# Nanobody substitutions against UPF0102 protein KBC76_10005

The target is the bacterial UPF0102 protein KBC76_10005.

Target sequence: MCPRSSREKGSIGEEIARKYLTEIGFTILDANFHARAGEIDIVAREGEELVFVEVKTAMGTTFGNPAYWVPHWKQRRIILASLTYAHRKGLAQAPMRFDVITVDPERKVFHVRDAFRA

Starting nanobody, numbered sequentially: QVQLQESGGGLVQAGGSLRLSCAASERLDDNWTVGWFRQGPGKEREFAAAIALKGGPTYYADSVKGRFTISRDNDKNTVYLQMNSLKPDDTAVYYCAAEQTKYPVISRRDSDYDYWGQGTQVTVSS

Backbone model:
Amino acid sequence: MCPRSSREKGSIGEEIARKYLTEIGFTILDANFHARAGEIDIVAREGEELVFVEVKTAMGTTFGNPAYWVPHWKQRRIILASLTYAHRKGLAQAPMRFDVITVDPERKVFHVRDAFRA
Amino acid sequence: QVQLQESGGGLVQAGGSLRLSCAASERLDDNWTVGWFRQGPGKEREFAAAIALKGGPTYYADSVKGRFTISRDNDKNTVYLQMNSLKPDDTAVYYCAAEQTKYPVISRRDSDYDYWGQGTQVTVSS
């Protein structure tokens, strides 16, 4: 009777990012994956690649706006969580990619493919 | 088919500046992303900076962030890379690259870009 209690819900920005990814042909595998080492907002697949997506909210843009930049400490946590995810799902041999999506207050998406590497 | 031509490379002392230009053979509408890649001696080609022409968002490699600025001109067929505080490690052949996108997307992967210039040499001496 409580499907919501067994289901993790993302933020409004994460919902927009998942819809965008589906529209451009990604398959969403998981959302809000938690491991001891870190968290992953969206896990998806594009073709043969396992894609781990960090979603950020931007309040405006200038050159070098850090809203779509992920600090190195968070990159490390996402990478470690991705290894846990791939191991648990039997996907350790899949090529992996780390993307960043920003969502602005007008709900517009900016997507950086291969934003950082393990 | 778009052709890209880089210019503005040269020899500069450490701490100096250069401005690279990437001229496209035709006007690029908002459905383009233009990037700069570089290849130093004996190294693999690596991402430096890119601009998605829709809305103008930019993305920079950590190694150039705060020192390089990518921009476009108003006629939309030229993209610039302003390179300040140059270091000897910035010595490389710099390539302009472009891809058509449906959305404002930047990729750090060189294999995602379909169009490439021939490169311009930047040499930073100590």

All structures and binding outcomes here are computed predictions, not measurements.

## Mutant 1

What does G55E in the binder's CDR2 do?

Result: Predicted binding is reduced. G55 has no lasting target contact, whereas E55 rests against target K108 and forms a salt bridge with it. The new contacts do not explain the loss, though the loop may need glycine's flexibility. The starting design remains the running best.

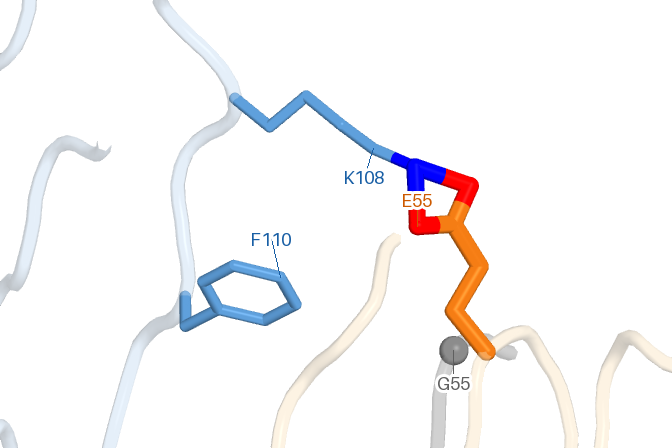
G55E beside target K108 and F110, with the old side chain gray, the new one orange and target residues blue. These views use one predicted model apiece and draw its polar contacts as dashes; the description keeps to bonds found in a majority of the models.

## Mutant 2

How do Y103H, I106M and D112E, all in CDR3, fare together?

Result: They bring a large predicted loss and are dropped. Y103 lies against target Y20 and I24, but the smaller H103 reaches only Y20. M106 keeps the backbone hydrogen bonds to target H111 and R113 while shifting its side chain from F110 to V112. E112 preserves the salt bridge to target R113. Poorer hydrophobic packing is a plausible cause, but no substitution can be singled out.

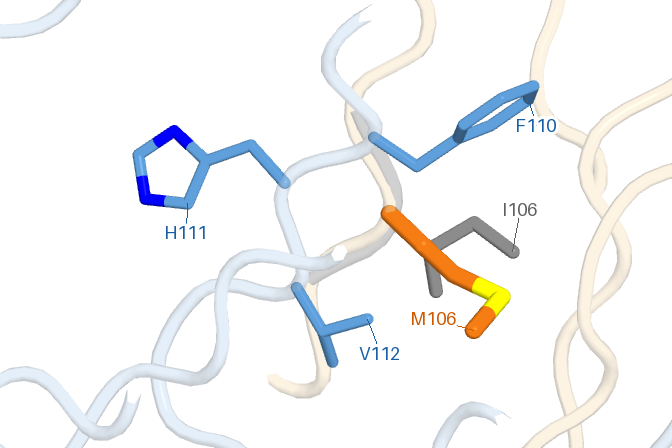
I106M with target F110, H111 and V112.

## Mutant 3

What follows from pairing P57T in CDR2 with D112L in CDR3?

Result: Predicted binding is sharply reduced, and neither is kept. T57 touches target F110, as proline does. L112 lies against target R113 but cannot replace aspartate's salt bridge to it. That missing charge pair is a likely cause, although this mutant alone cannot separate the substitutions.

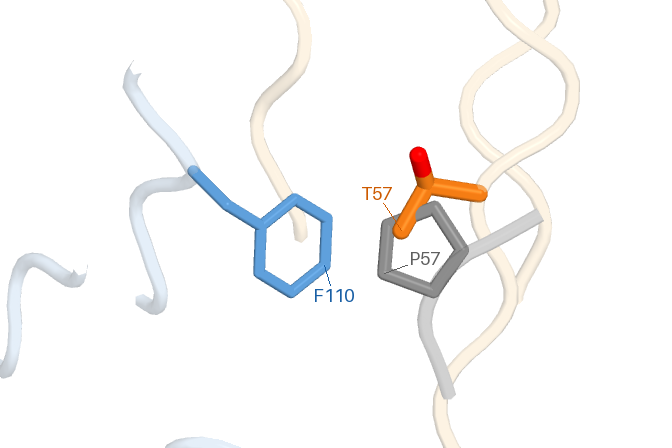
P57T with target F110.

## Mutant 4

What happens with R108F and R109N in CDR3?

Result: The predicted loss is large, so both arginines stay. In the running best, binder R108 hydrogen-bonds to the backbone of target R113 and D114, and binder R109 forms a salt bridge with target E49. The mutant has no reliable modelled pose. The arginines' polar contacts may outweigh their closeness to the target's own positive charges.

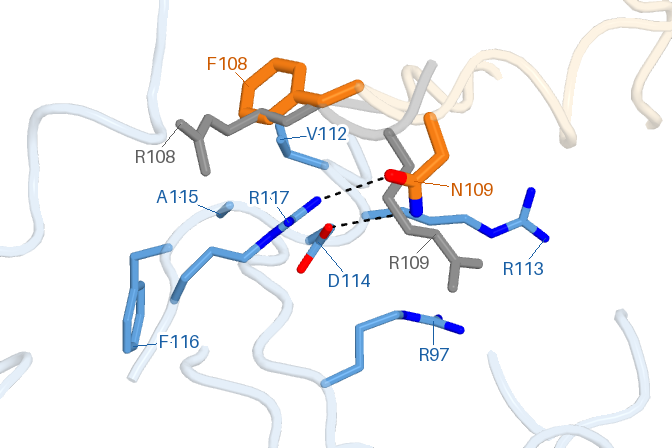
R108F and R109N with target R97 and the stretch from V112 to R117.

## Mutant 5

What does D112L do by itself?

Result: Predicted binding is again greatly reduced, and D112 stays. Leucine trades the salt bridge with target R113 for simple packing, and a new salt bridge between binder R109 and target D114 does not compensate. D112L is therefore enough to produce a loss like that of mutant 3, which suggests that this position needs a negative charge.

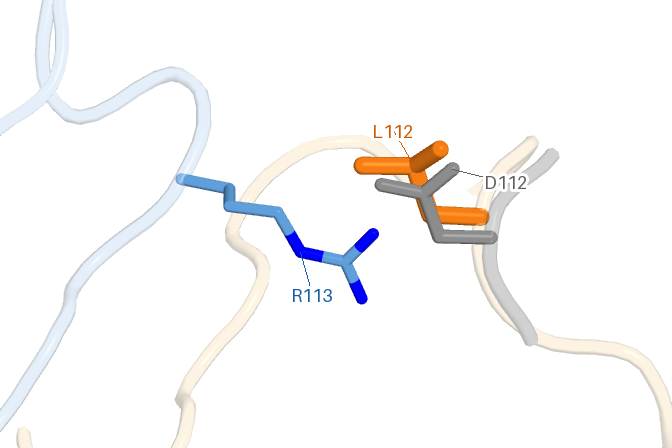
D112L with target R113.

## Mutant 6

How does the binder respond to Y59S in CDR2 with S107F in CDR3?

Result: A large predicted loss rules out the pair. Y59 packs against target Y68 and V112 and hydrogen-bonds to the A115 backbone, while S107 sits against target R113. The mutant cannot be placed confidently. Serine may cover too little surface at 59, or phenylalanine may crowd position 107.

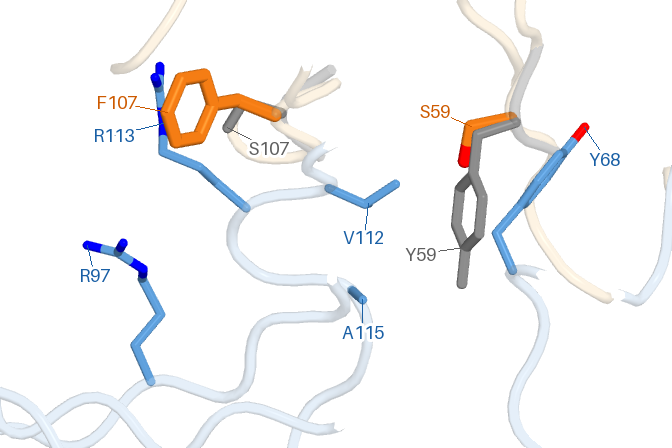
Y59S and S107F, laid onto the earlier design's pose, with target Y68, R97, V112, R113 and A115.

## Mutant 7

What is the effect of P104Y in CDR3?

Result: Predicted binding is reduced, and the substitution is dropped. Y104 retains proline's backbone hydrogen bond with target H111 and adds packing against target K108, V109 and F110. However, neighbouring binder V105 loses touch with H111, so the bulky ring may gain its contacts by displacing the loop.

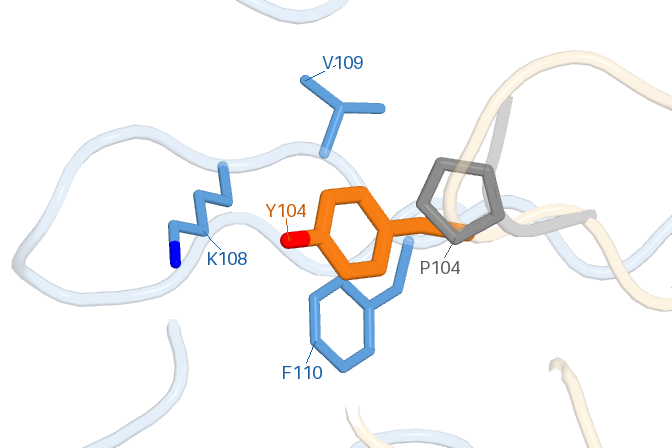
P104Y with target K108, V109 and F110.

## Mutant 8

What about V105Y, one position along?

Result: The outcome is a large predicted loss, and valine stays. V105 nestles against target H111 and R113, between two binder residues that hydrogen-bond to the target's strand. With tyrosine, no dependable pose emerges. Its ring probably does not fit where the backbones run so close.

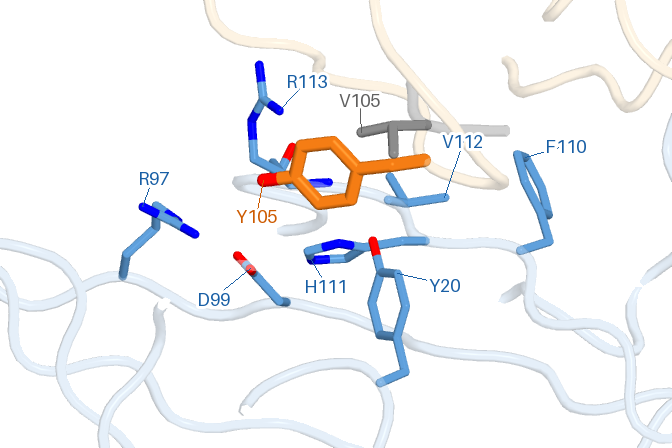
V105Y, laid onto the earlier design's pose, with target Y20, R97, D99 and F110 to R113.

## Mutant 9

How does P104L in CDR3 fare?

Result: Predicted binding is improved, and this mutant becomes the running best. L104 keeps the backbone hydrogen bond with target H111 and adds hydrophobic contact with F110. Unlike tyrosine, it costs binder V105 no contact, suggesting that a medium-sized aliphatic side chain reaches F110 without straining the loop.

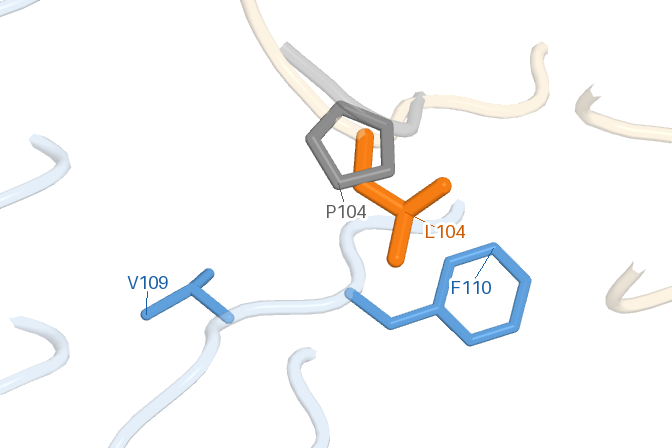
P104L with target V109 and F110.

## Mutant 10

What do L104N, S107T and R109D do together in CDR3?

Result: Predicted binding is heavily reduced, so none carries forward. The mutant's pose is uncertain, leaving only inference. Asparagine is a poor hydrophobic partner for target F110, threonine adds bulk beside target R113, and aspartate could repel target E49, which binder R109 attracts. Any of these could contribute.

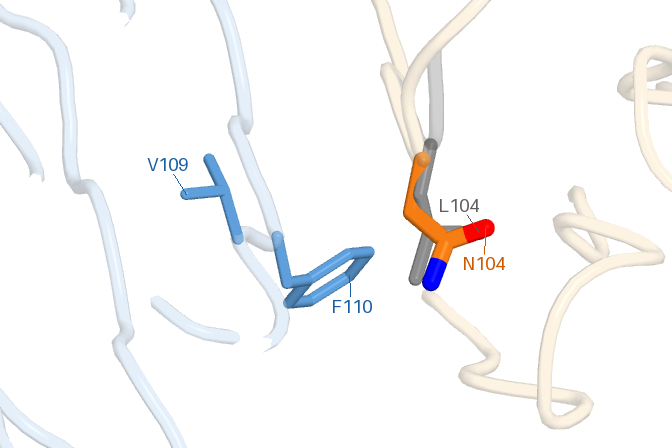
L104N with target V109 and F110.

## Mutant 11

What comes of Y103F, L104K and R108G in CDR3?

Result: This combination gives a large predicted loss and is discarded. Again there is no trustworthy pose. Phenylalanine removes a hydroxyl near target Y20 and I24, lysine puts a charge beside target F110, and glycine removes the side chain lying against target D114 and R117. Their effects cannot be separated.

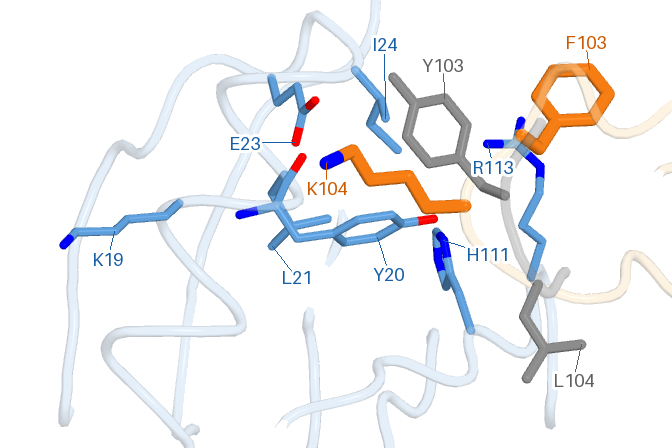
Y103F and L104K, laid onto the earlier design's pose, with target residues including Y20, E23, I24, H111 and R113.

## Mutant 12

What happens when A52V in CDR2 accompanies Q100K in CDR3?

Result: There is a predicted gain, and both join the running best. A52 makes no persistent target contact, and V52 only grazes target F110. Position 100 has no stable contact with the target as either glutamine or lysine. The contacts explain little here, and neither substitution can take the credit alone.

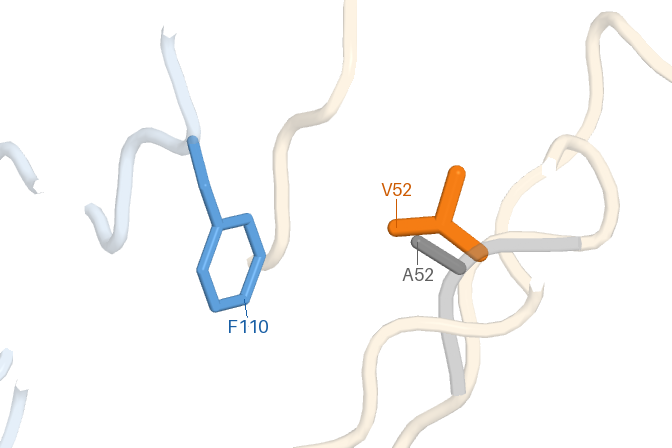
A52V with target F110.

## Mutant 13

How does Y59V in CDR2 fare with E99V and S111R in CDR3?

Result: Predicted binding is improved, making this the running best. In the preceding running best, Y59 packs only against target V112, whereas V59 meets Y68, F110 and V112. Binder R111 adds a salt bridge with target E49, where serine has no regular partner. Position 99 makes no steady contact either way. The added packing and charge pair may both help, and the gain comes despite framework D62 losing its hydrogen bond to target H72.

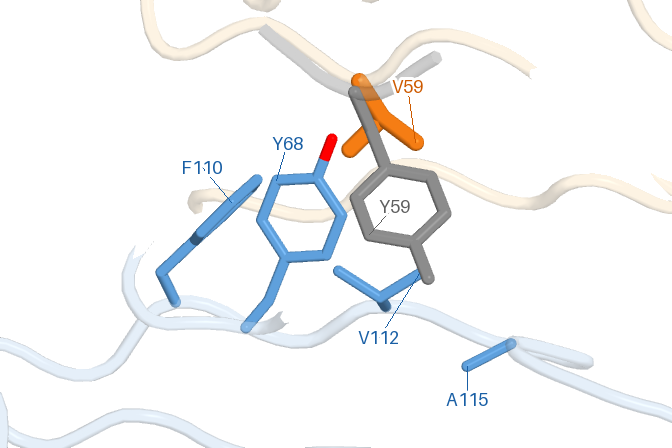
Y59V with target Y68, F110, V112 and A115.

## Mutant 14

What does Y103W in CDR3 do?

Result: Predicted binding is essentially unchanged, so the running best keeps tyrosine. Both rings lie against Y20, E23 and I24 on the target's helix. With tryptophan, binder V105 also touches target H111, to no clear benefit. This site seems to accept either large aromatic.

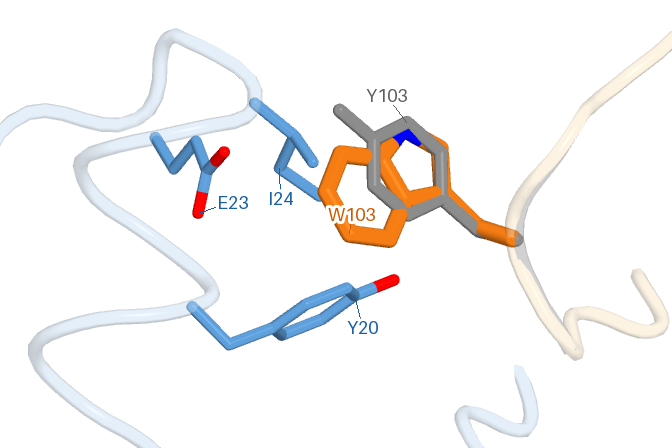
Y103W with target Y20, E23 and I24.

## Mutant 15

What is the combined effect of V52L, K54R and V59Y in CDR2?

Result: They produce a predicted loss and are not kept. L52 packs more fully against target F110, and position 54 remains without a steady contact. Y59 hydrogen-bonds to the backbone of target A115, but gives up valine's contacts with Y68 and F110. Binder D62 regains target H72, and binder K65 meets target W69. The loss fits a preference for valine at 59, though that substitution is not isolated.

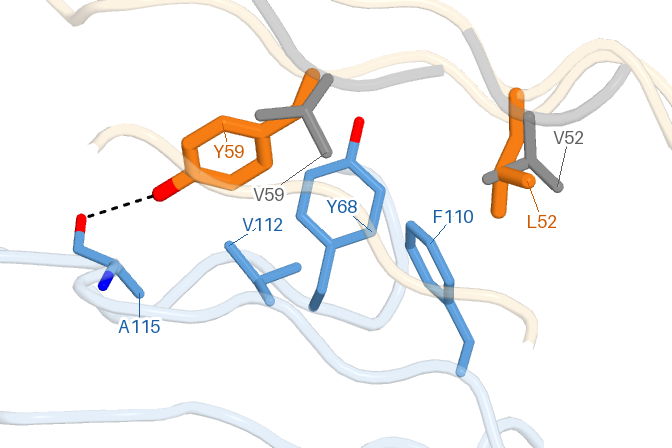
V59Y and V52L with target Y68, F110, V112 and A115.

## The overall best and what the target wants

Mutant 13 is the best design, carrying A52V, Y59V, E99V, Q100K, P104L and S111R. Its predicted binding is greatly improved over the start, and its interface is modelled with confidence.

Final sequence: QVQLQESGGGLVQAGGSLRLSCAASERLDDNWTVGWFRQGPGKEREFAAAIVLKGGPTVYADSVKGRFTISRDNDKNTVYLQMNSLKPDDTAVYYCAAVKTKYLVISRRDRDYDYWGQGTQVTVSS

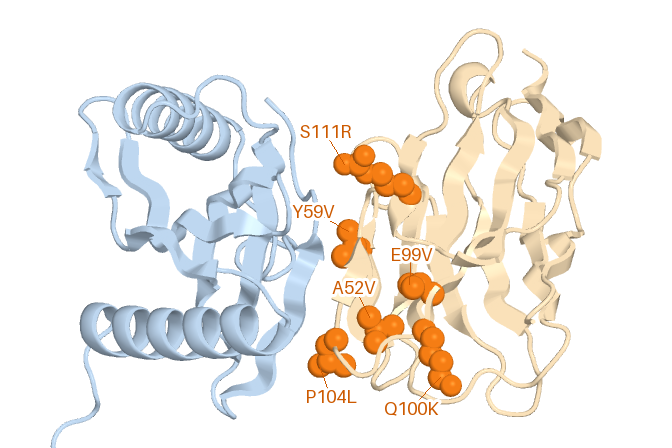
The final complex, with the target pale blue, the binder pale orange and side chains that differ from the start as orange spheres.

The predictions favor a CDR3 whose backbone pairs with target H111 and R113 through binder positions 104, 106 and 108. Around that pairing, they favor compact hydrophobic side chains against target F110: leucine at 104, supported by P57, V59 and I106. Binder 103 suits tyrosine or tryptophan against the target's helix.

The favored charges are aspartate at binder 112, facing target R113, and arginines at 109 and 111, facing target E49, with R108 along target D114 and A115. The evidence for these arginines, and for V59 and I106, comes only from combined substitutions.

The predictions argue against tyrosine at binder 104 or 105, leucine at 112, glutamate at 55 and, less certainly, bulk at 107. Extra contacts alone do not ensure a predicted gain, so additions should leave the existing backbone pairing, packing and salt bridges intact.